A phenylalanine on one of the target's helices lies at the center of this site, with both framework and loop residues of the binder gathered around its ring. The target is a HigA family addiction module antidote protein from Candidatus Tokpelaia sp., possibly a single domain of it, and the binder is a 119-residue nanobody. All structures and binding outcomes here come from computation, and none has been measured.

Target sequence: MARRIVPNYHPGEVLQARYLFPAGLSAYALARKLHVSPSRIERIIAGRLPVTIDTALRLARFFDMDPHYWLQLQQDFDLSRISISMQTILAEIRPLNYS

Starting nanobody: EVQLQESGGGLVQAGGSLRLSCAASGRTSSITIIGWFRQAPGKEREFVAEIIIRYDDTYYADSVKGRFTISRDNAKNTVYLQMNSLKPEDTAVYYCAAPSRSNLSAIYWGQGTQVTVSS

This is the structural model for those sequences.
């Protein structure tokens, strides 16, 4: 099998590494631009808070981009983490098939 | 907390090459990104390149892409900026930078190293 497992970034890592750091922006400065509390941005960067739809829309507006970018990052991260914790429950659900 | 020290700057002819080093010390295990910025006289500081430590992913400003390469050695505590095909426009003070441990949104800055490219 040629497939390999690629780690999924928390959206906060992407925000800091790809957007804030290159722009020299602090979480405080971003929070002011987005009209949210600095605590929200700091917790997202730290990986302690997800990017919600509300935050994704604000980020997308500020960076002039598609909000699905942020929502997809969050979804991929959540799938990579939550699916492991749900293994037992998911194993109890039978796929819809004919046998 | 984290200290960054640049070295390797100097005077070089246009078309030449130079390698900058950034040595990190202190609590380096928490460093997730190291990058380079530069500031020419009378201009705002601008991003040059970065490396995301966990994945070794690299990113470059358009103005240096294809000419500059950021890398890190096996020691993990030293990051390099290989600068090839240097132009007078590359003349600036180059700063190594990384996000601060005590404030995830703040940046640690080195003291800077001068790079001068003569025509």
């Amino acid at each position: 099998m040629a497939r390999r497992i690629v780690p999924n970034y928390h959206p906060g890592e992407v925000l800091q590494a790809r957007y804030l750091f290159p722009a020299g922006l602090s979480a405080y400065a971003l929070a002011r631009k987005l009209h949210v509390s600095p605590s929200r941005i700091e917790r997202i960067i730290a990986g302690r808070l997800p990017v919600t739809i509300d935050t994704a829309l604000r980020l997308a507006r500020f960076f002039d981009m598609d909000p699905h970018y942020w929502l997809q990052l969050q979804q991929d991260f959540d799938l990579s983490r939550i699916s492991i914790s749900m293994q037992t429950i998911l194993a109890e659900i039978r796929p819809l098939n004919y046998s | 907390e984290v200290q960054l020290q640049e070295s390797g700057g100097g005077l070089v002819q246009a078309g030449g090459s130079l390698r900058l080093s950034c040595a990190a010390s202190g609590r380096t295990s928490s460093i997730t990104i190291i990058g380079w910025f530069r500031q020419a006289p009378g201009k705002e500081r601008e991003f040059v390149a970065e490396i995301i430590i966990r994945y070794d992913d690299t990113y470059y400003a358009d103005s240096v892409k294809g000419r500059f390469t950021i890398s890190r050695d096996n020691a993990k505590n030293t990051v390099y900026l290989q600068m090839n095909s240097l132009k007078p426009e590359d003349t600036a003070v180059y700063y190594c930078a990384a996000p601060s441990r005590s404030n995830l949104s703040a940046i640690y800055w080195g003291q800077g190293t001068q790079v001068t490219v003569s025509s």

Numbering runs sequentially along each chain and follows no antibody scheme. The phenylalanine is target F21, met by binder I33, F37, F47, E50, A97 and P99. The binder's CDR2 lies against target Y9, E13, A17 and R18, while CDR3 reaches target G24 and A46. Every swap is in the binder, and each variant is compared with the parent, the best design up to that point.

## Variant 1: across the CDRs

The swaps are T32->N + G35->R + Y59->E + A97->M. In CDR1, T32 grazes target Q16 and G35 grazes target F21. Y59 in CDR2 rests on target R18, and A97 in CDR3 on target F21. Predicted binding moves sharply downward. No reliable pose emerges. Two small residues beside the target's ring grow at once, so crowding is plausible, but no single swap can be blamed.

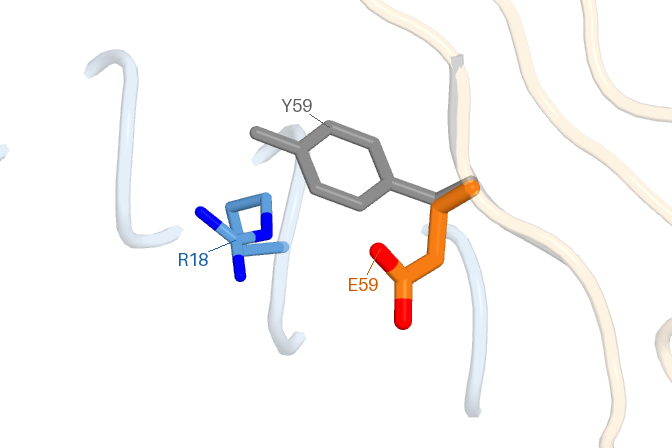
Y59->E near target R18, with the old side chain gray, the new one orange and target residues blue, as in all the close-ups. Only one of the repeated predictions is pictured each time, with dashes for its possible hydrogen bonds; only those that persist from model to model count as bonds in the text.

## Variant 2: position 35

G35->R now comes alone, replacing the glycine at the edge of target F21. With it in place, the target is predicted to be engaged far worse than by the parent. Again the complex cannot be placed with confidence, so this swap could by itself account for variant 1. There is probably no room for a long side chain here.

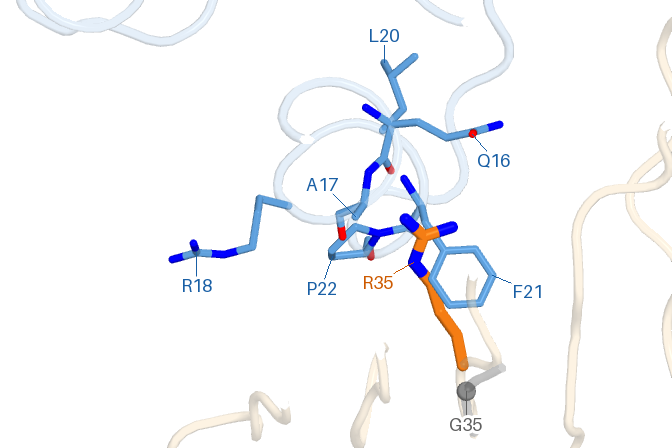
G35->R beside target A17, L20, F21 and P22.

## Variant 3: CDR2 and CDR3

This variant is D57->P + Y59->G + P99->E + S105->K. D57 hydrogen-bonds to target Y9, Y59 lies on target R18, P99 meets target Q16 and F21, and S105 brushes target S26, A27, Y28 and E42. Engineered into the parent, the set is predicted to loosen binding greatly. The model finds no dependable pose. Lost packing, altered backbone flexibility and a charge beside the target's ring could all contribute.

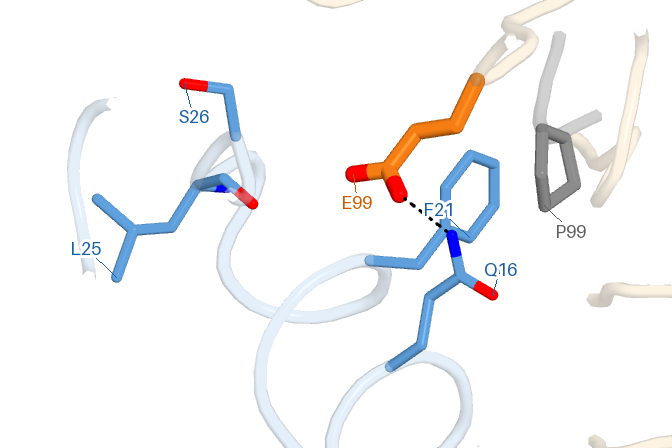
P99->E near target Q16, F21, L25 and S26.

## Variant 4: CDR1 and CDR2

In I33->D + E50->N + Y55->K + Y59->W, I33 starts out against target Q16, A17 and F21, E50 against F21, Y55 against P7 and Y9, and Y59 against R18. The direction of predicted binding is downward.

N50 keeps target F21 and hydrogen-bonds to the backbone of target A17, while W59 stays on target R18. Binder D57 gains a salt bridge with that arginine, and binder F47 gains contact with the ring. However, D33 only skims its neighbors and K55 loses target P7. The lost nonpolar packing may outweigh the gains.

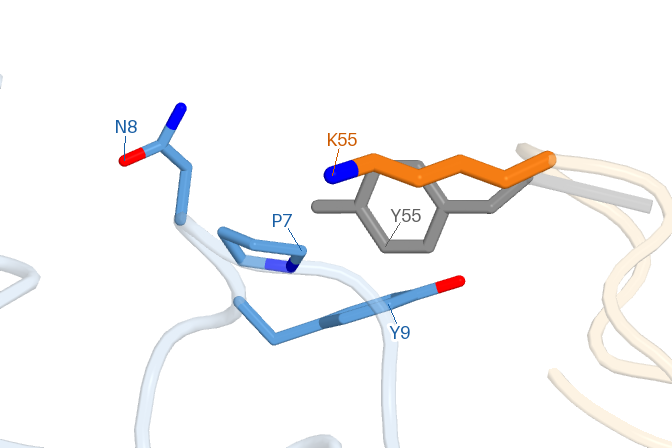
Y55->K near target P7, N8 and Y9.

## Variant 5: around the ring

Next is I33->V + E50->M + A97->T + N103->V. The first three positions all touch target F21, whereas N103 in CDR3 has no lasting contact. With these swaps, modelled engagement is far poorer than the parent's. No trustworthy pose remains, perhaps because several walls of the ring's pocket change together.

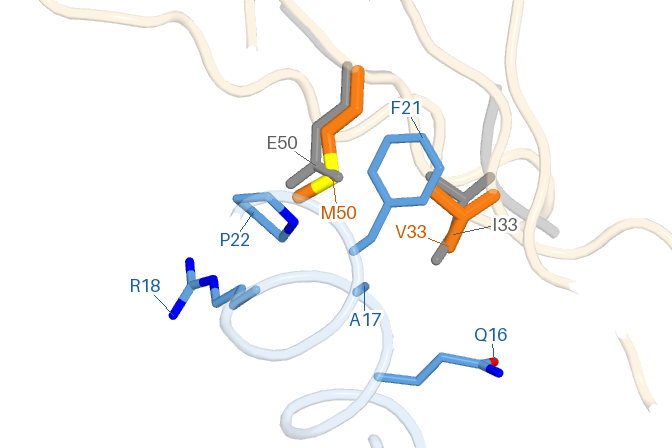
E50->M and I33->V around target Q16, A17, R18, F21 and P22.

## Variant 6: position 104

L104->F replaces a CDR3 leucine that rests on target A46. Built into the parent, it tightens predicted binding, and this variant becomes the new parent.

F104 lies against target Y28, P38 and E42, and its backbone hydrogen-bonds to that of target A27. Binder F47 also picks up target F21. The broader hydrophobic side chain probably covers more of this second patch and helps seat the loop.

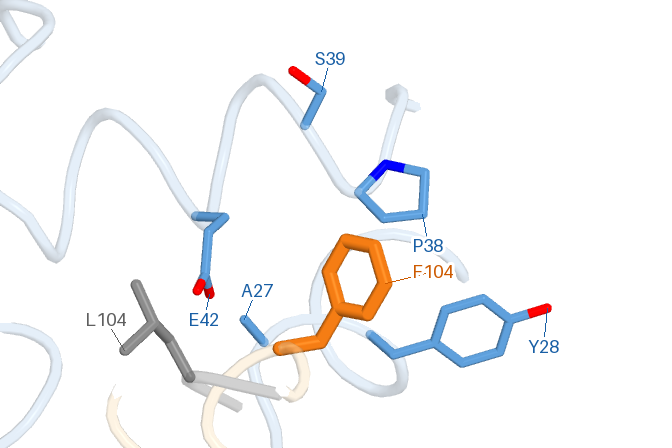
L104->F among target A27, Y28, P38, S39 and E42.

## Variant 7: position 100

S100->E changes a CDR3 serine with no persistent target contact. The computed effect on binding is downward. E100 makes no steady contact either, yet binder F47 loses target F21 and binder Y55 loses target P7. The contacts do not explain why, though an indirect effect on loop shape is possible.

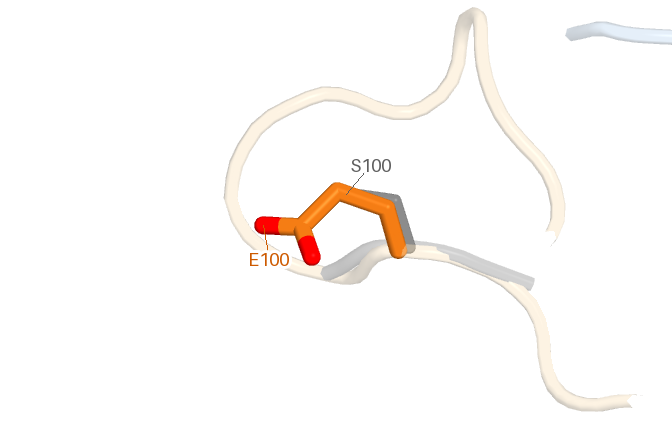
S100->E, with no target residue close enough to be drawn.

## Variant 8: mostly CDR3

The swaps are T32->A + A97->Y + S102->R + F104->P. T32 and S102 lightly touch target Q16 and E42 respectively, A97 meets target F21, and F104 holds the patch around target Y28. With them in place, predicted engagement falls far below the parent's. The pose is no longer reliable. Proline gives up both the aromatic ring and the backbone NH, and tyrosine may overfill position 97.

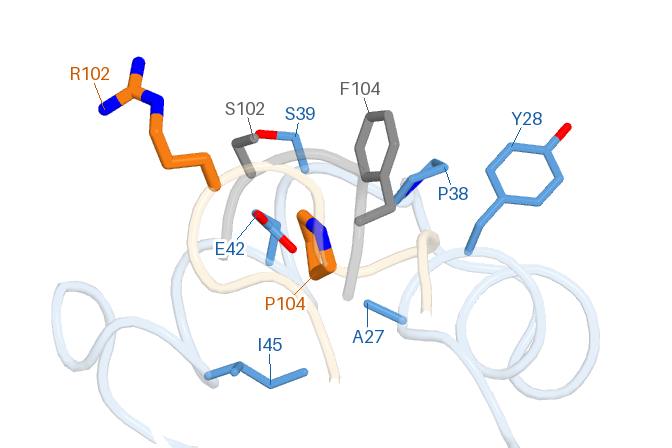
F104->P and S102->R near target A27, Y28, P38, E42 and I45.

## Variant 9: position 97

A97->T alters the small side chain lying against target F21. Introduced into the parent, it is predicted to weaken binding. T97 still touches the ring, but binder F104 loses target P38 and E42. A branched residue at the base of CDR3 may shift the loop beyond it.

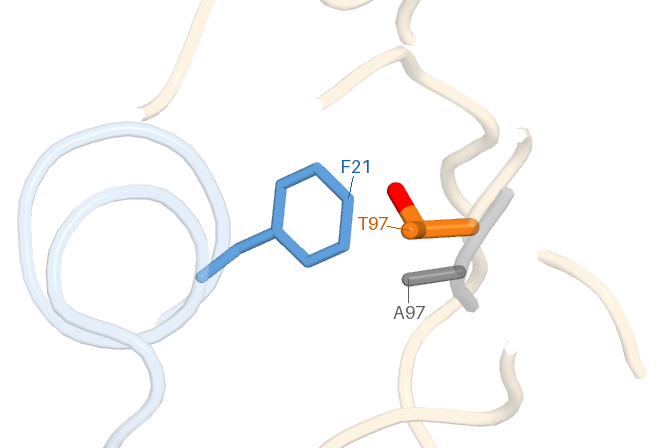
A97->T beside target F21.

## Variant 10: threonine at 35

G35->T puts a small polar side chain where glycine just reaches target F21. Predicted binding heads steeply downward. No convincing pose is found, which suggests that arginine's length and charge were not the whole problem.

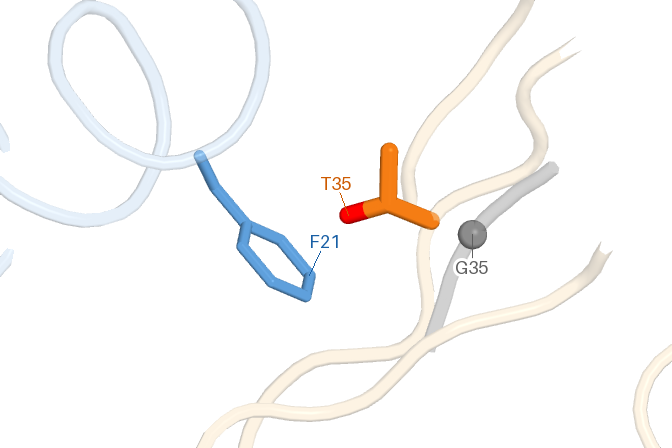
G35->T beside target F21.

## Variant 11: leucine at 35

G35->L places a hydrophobic side chain at the same spot beside target F21. With leucine there, the target is predicted to be held far less well than by the parent. This complex also lacks a reliable pose. Charged, polar and nonpolar replacements all fare alike, so glycine probably supplies the space that the target's ring occupies.

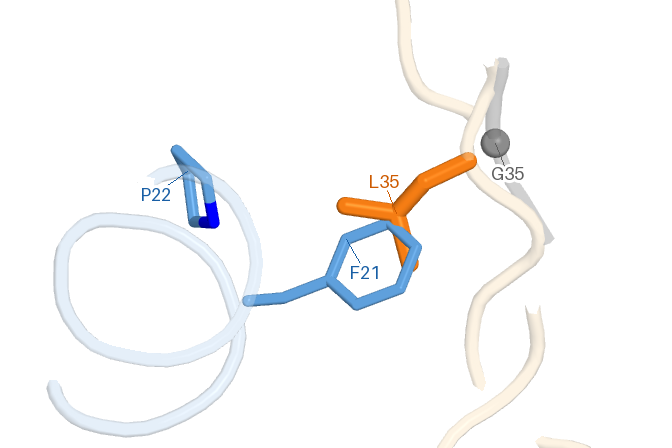
G35->L beside target F21 and P22.

## Variant 12: valine at 50

E50->V replaces a CDR2 glutamate that lies against target F21. Engineered into the parent, it loosens predicted binding. V50 keeps the ring, but binder Y55, F104 and I107 lose target P7, P38 and G24 respectively. Such scattered losses suggest that the whole binder sits a little differently.

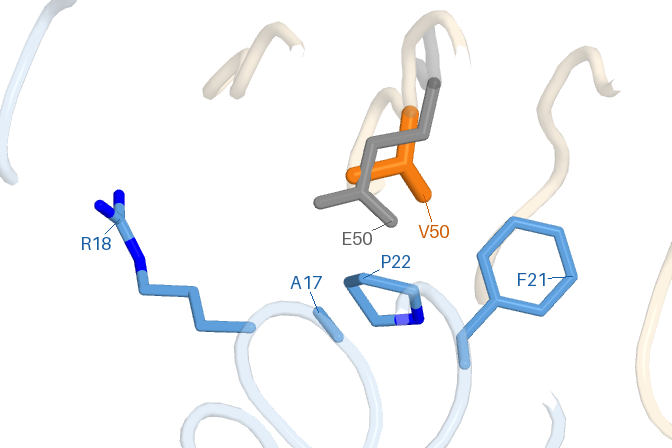
E50->V near target A17, R18, F21 and P22.

## Variant 13: isoleucine at 50

E50->I gives the same neighbor of target F21 a larger branched side chain. The predicted direction is far downward.

I50 touches target A17 and F21, binder D57 forms a salt bridge with target R18, and binder F104 trades target P38 for I45. Meanwhile binder F47 loses the ring and binder Y59 loses target R18. Glutamate may suit this position because its flexible stem can line the ring while its charge stays near the target's arginine.

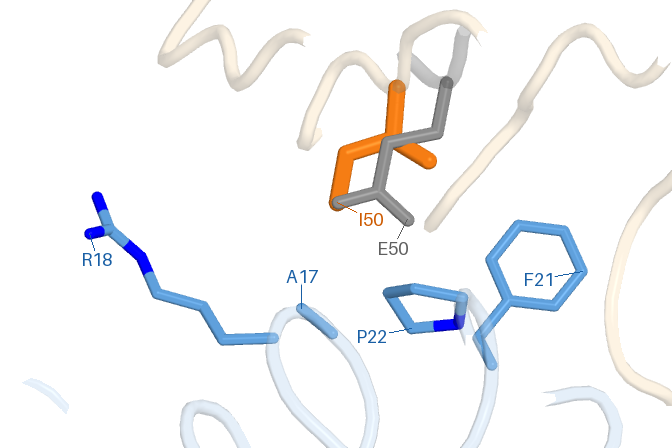
E50->I near target A17, R18, F21 and P22.

## Variant 14: position 55

Y55->R replaces the CDR2 tyrosine resting on target P7 and Y9. With arginine in place, the target is predicted to be engaged about as well as by the parent, which is retained.

R55 keeps target Y9, hydrogen-bonds to the backbone of target P7 and forms a salt bridge with target E13. Binder A106 gains target L25 and S26, but binder F104 loses target P38 and E42. The gains and losses may simply cancel.

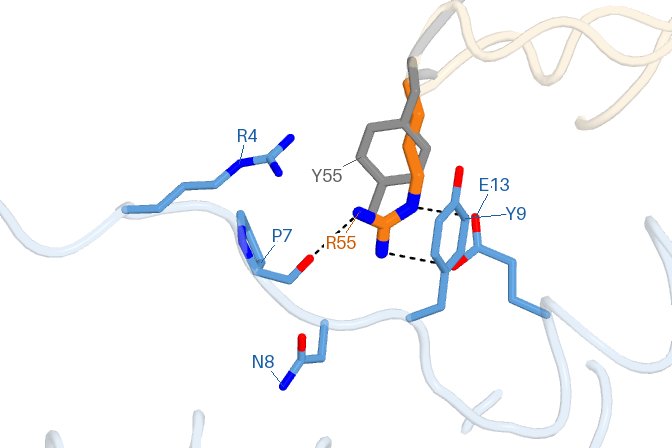
Y55->R near target R4, P7, Y9 and E13.

## Variant 15: CDR2 and CDR3

This variant carries Y55->W + D57->Y + A97->D + A106->Q. Y55 touches target P7 and Y9, D57 hydrogen-bonds to Y9, A97 meets target F21, and A106 grazes target S26. Added to the parent, the set is predicted to weaken binding greatly. No dependable pose results. Burying an aspartate against the target's ring is a plausible cause, though it is not tested alone.

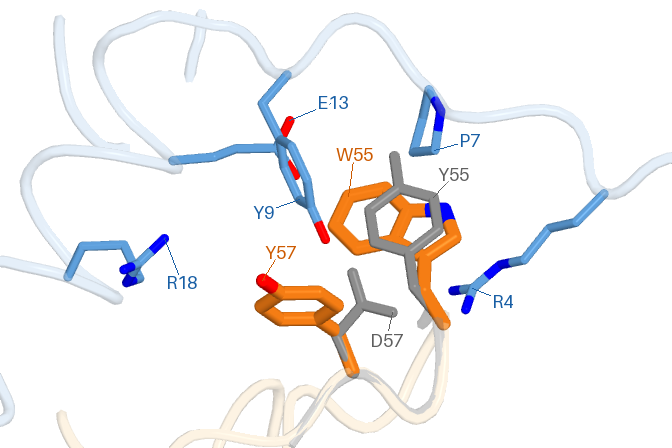
Y55->W and D57->Y near target P7, Y9, E13 and R18.

## Variant 16: CDR2 and position 104

Here the swaps are E50->V + D57->L + Y59->L + F104->Y. The old residues contact target F21, Y9, R18 and the Y28 patch, in that order. Computed binding goes sharply downward.

V50, L57 and L59 keep their partners, although the hydrogen bond to target Y9 is gone. Y104 retains only target E42, and binder F47 and I107 lose target F21 and G24. Valine at 50 is already unfavorable alone, and the weakened CDR3 packing probably adds to the cost.

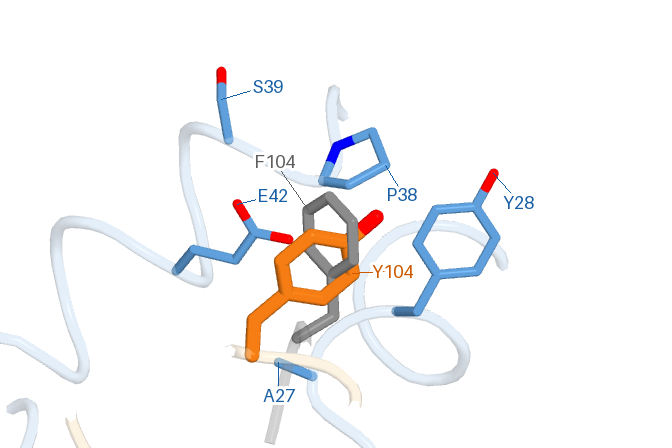
F104->Y near target A27, Y28, P38 and E42.

## Variant 17: CDR1 and CDR3

In I33->Q + S102->R + F104->L + I107->T, I33 covers target Q16, A17 and F21, S102 skims target E42, F104 occupies the Y28 patch, and I107 meets target F21 and G24. With this set, predicted engagement is much worse than the parent's.

Q33 keeps target A17 and F21 and hydrogen-bonds to the A17 backbone, but R102 finds no steady partner. L104 touches only target I45, and T107 hardly reaches the ring. Binder F47 and P99 also lose target F21 and Q16 respectively. Thinner hydrophobic packing at both patches is the likely reason.

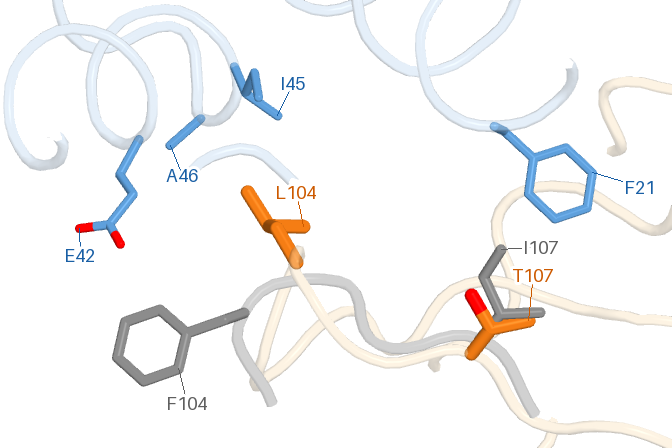
F104->L and I107->T near target F21, E42, I45 and A46.

## Variant 18: CDR2 and CDR3

The swaps are Y55->W + D57->S + P99->S + F104->M. Y55 rests on target P7 and Y9, D57 hydrogen-bonds to Y9, P99 meets target Q16 and F21, and F104 contacts target A27, Y28, P38 and E42. Engineered into the parent, they tighten predicted binding, and all four are carried forward.

W55 spreads over target Y9, E13, V14, A17 and R18 and hydrogen-bonds to E13. S57 has no steady contact, S99 only brushes its former partners, and M104 settles on target I45 and A46. Binder F37 gains target G24, binder I107 gains target L25, and binder S105 forms a backbone hydrogen bond with target S26.

The tryptophan's broad contact is an attractive explanation, but no variant isolates it, and the same swap was part of variant 15. The credit belongs to the combination.

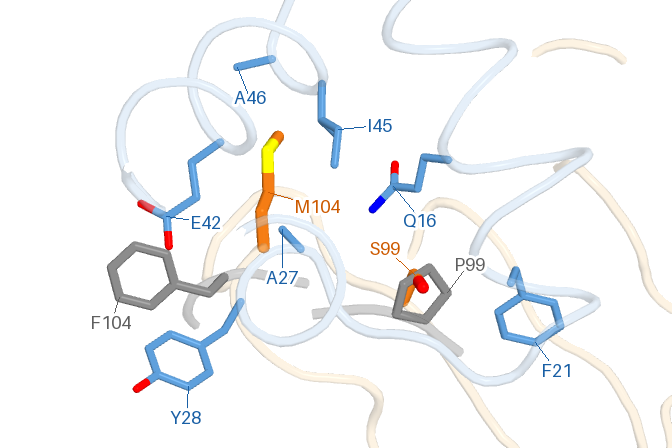
F104->M and P99->S near target Q16, F21, Y28, I45 and A46.

## Variant 19: across the CDRs

This variant is I33->T + I52->A + Y59->D + S99->D. I33 lies on target Q16, A17 and F21, I52 on A17 and Y59 on R18, while S99 grazes Q16 and F21. Predicted binding turns steeply downward. The model offers no reliable pose, probably because several packing side chains shrink while a charge arrives beside the ring.

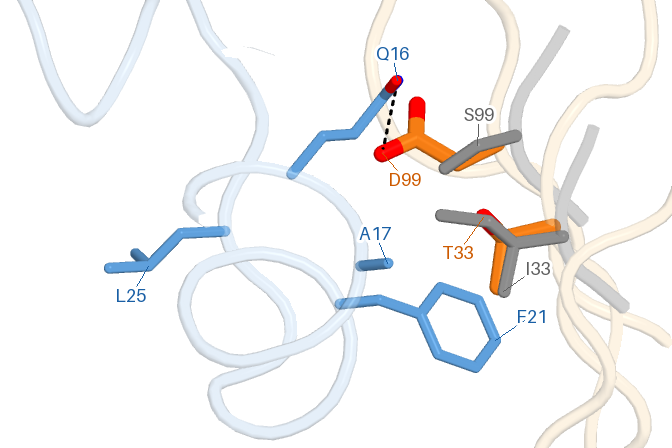
I33->T and S99->D near target Q16, A17, F21 and L25.

## What the target wants

The best design is variant 18, which differs from the start by Y55->W + D57->S + P99->S + L104->M. Its modelled interface is confident, and its predicted binding is far better than the starting nanobody's.

Final nanobody: EVQLQESGGGLVQAGGSLRLSCAASGRTSSITIIGWFRQAPGKEREFVAEIIIRWDSTYYADSVKGRFTISRDNAKNTVYLQMNSLKPEDTAVYYCAASSRSNMSAIYWGQGTQVTVSS

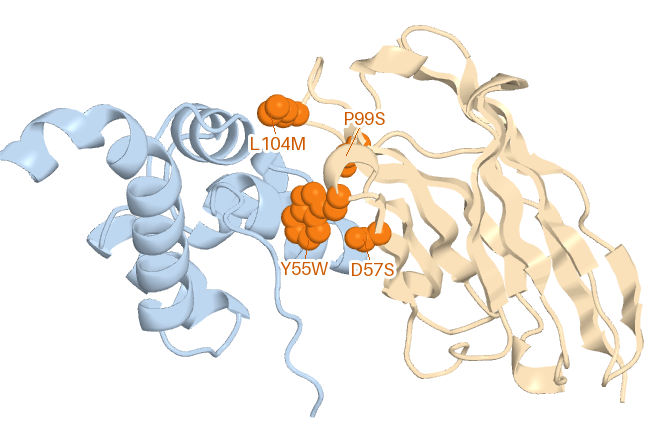
The whole final complex, with the target pale blue, the binder pale orange and the side chains that differ from the start shown as orange spheres.

The predictions favor a roomy, largely hydrophobic pocket for target F21, lined by binder I33, F37, F47 and A97, with glycine at 35. They also favor glutamate at 50, which in the best design touches the ring and forms a salt bridge with target R18.

Along the target's helix from E13 to R18, the favored arrangement has binder I52 on A17, Y59 on R18, R54 paired with E13, and a large side chain at 55, tryptophan in the best combination. In CDR3, the predictions favor a sizable hydrophobic residue at 104, either phenylalanine toward target Y28 or, alongside the other final swaps, methionine toward target I45 and A46. Binder S105 and I107 hold the target's G24 to S26 loop.

Single swaps argue against enlarging position 35, placing valine or isoleucine at 50, threonine at 97 or glutamate at 100. Polar residues at 33 and acids at 97 or 99 also look unfavorable, though they appear only in combinations. New salt bridges and hydrogen bonds bring no predicted gain in the variants that give up packing to make them.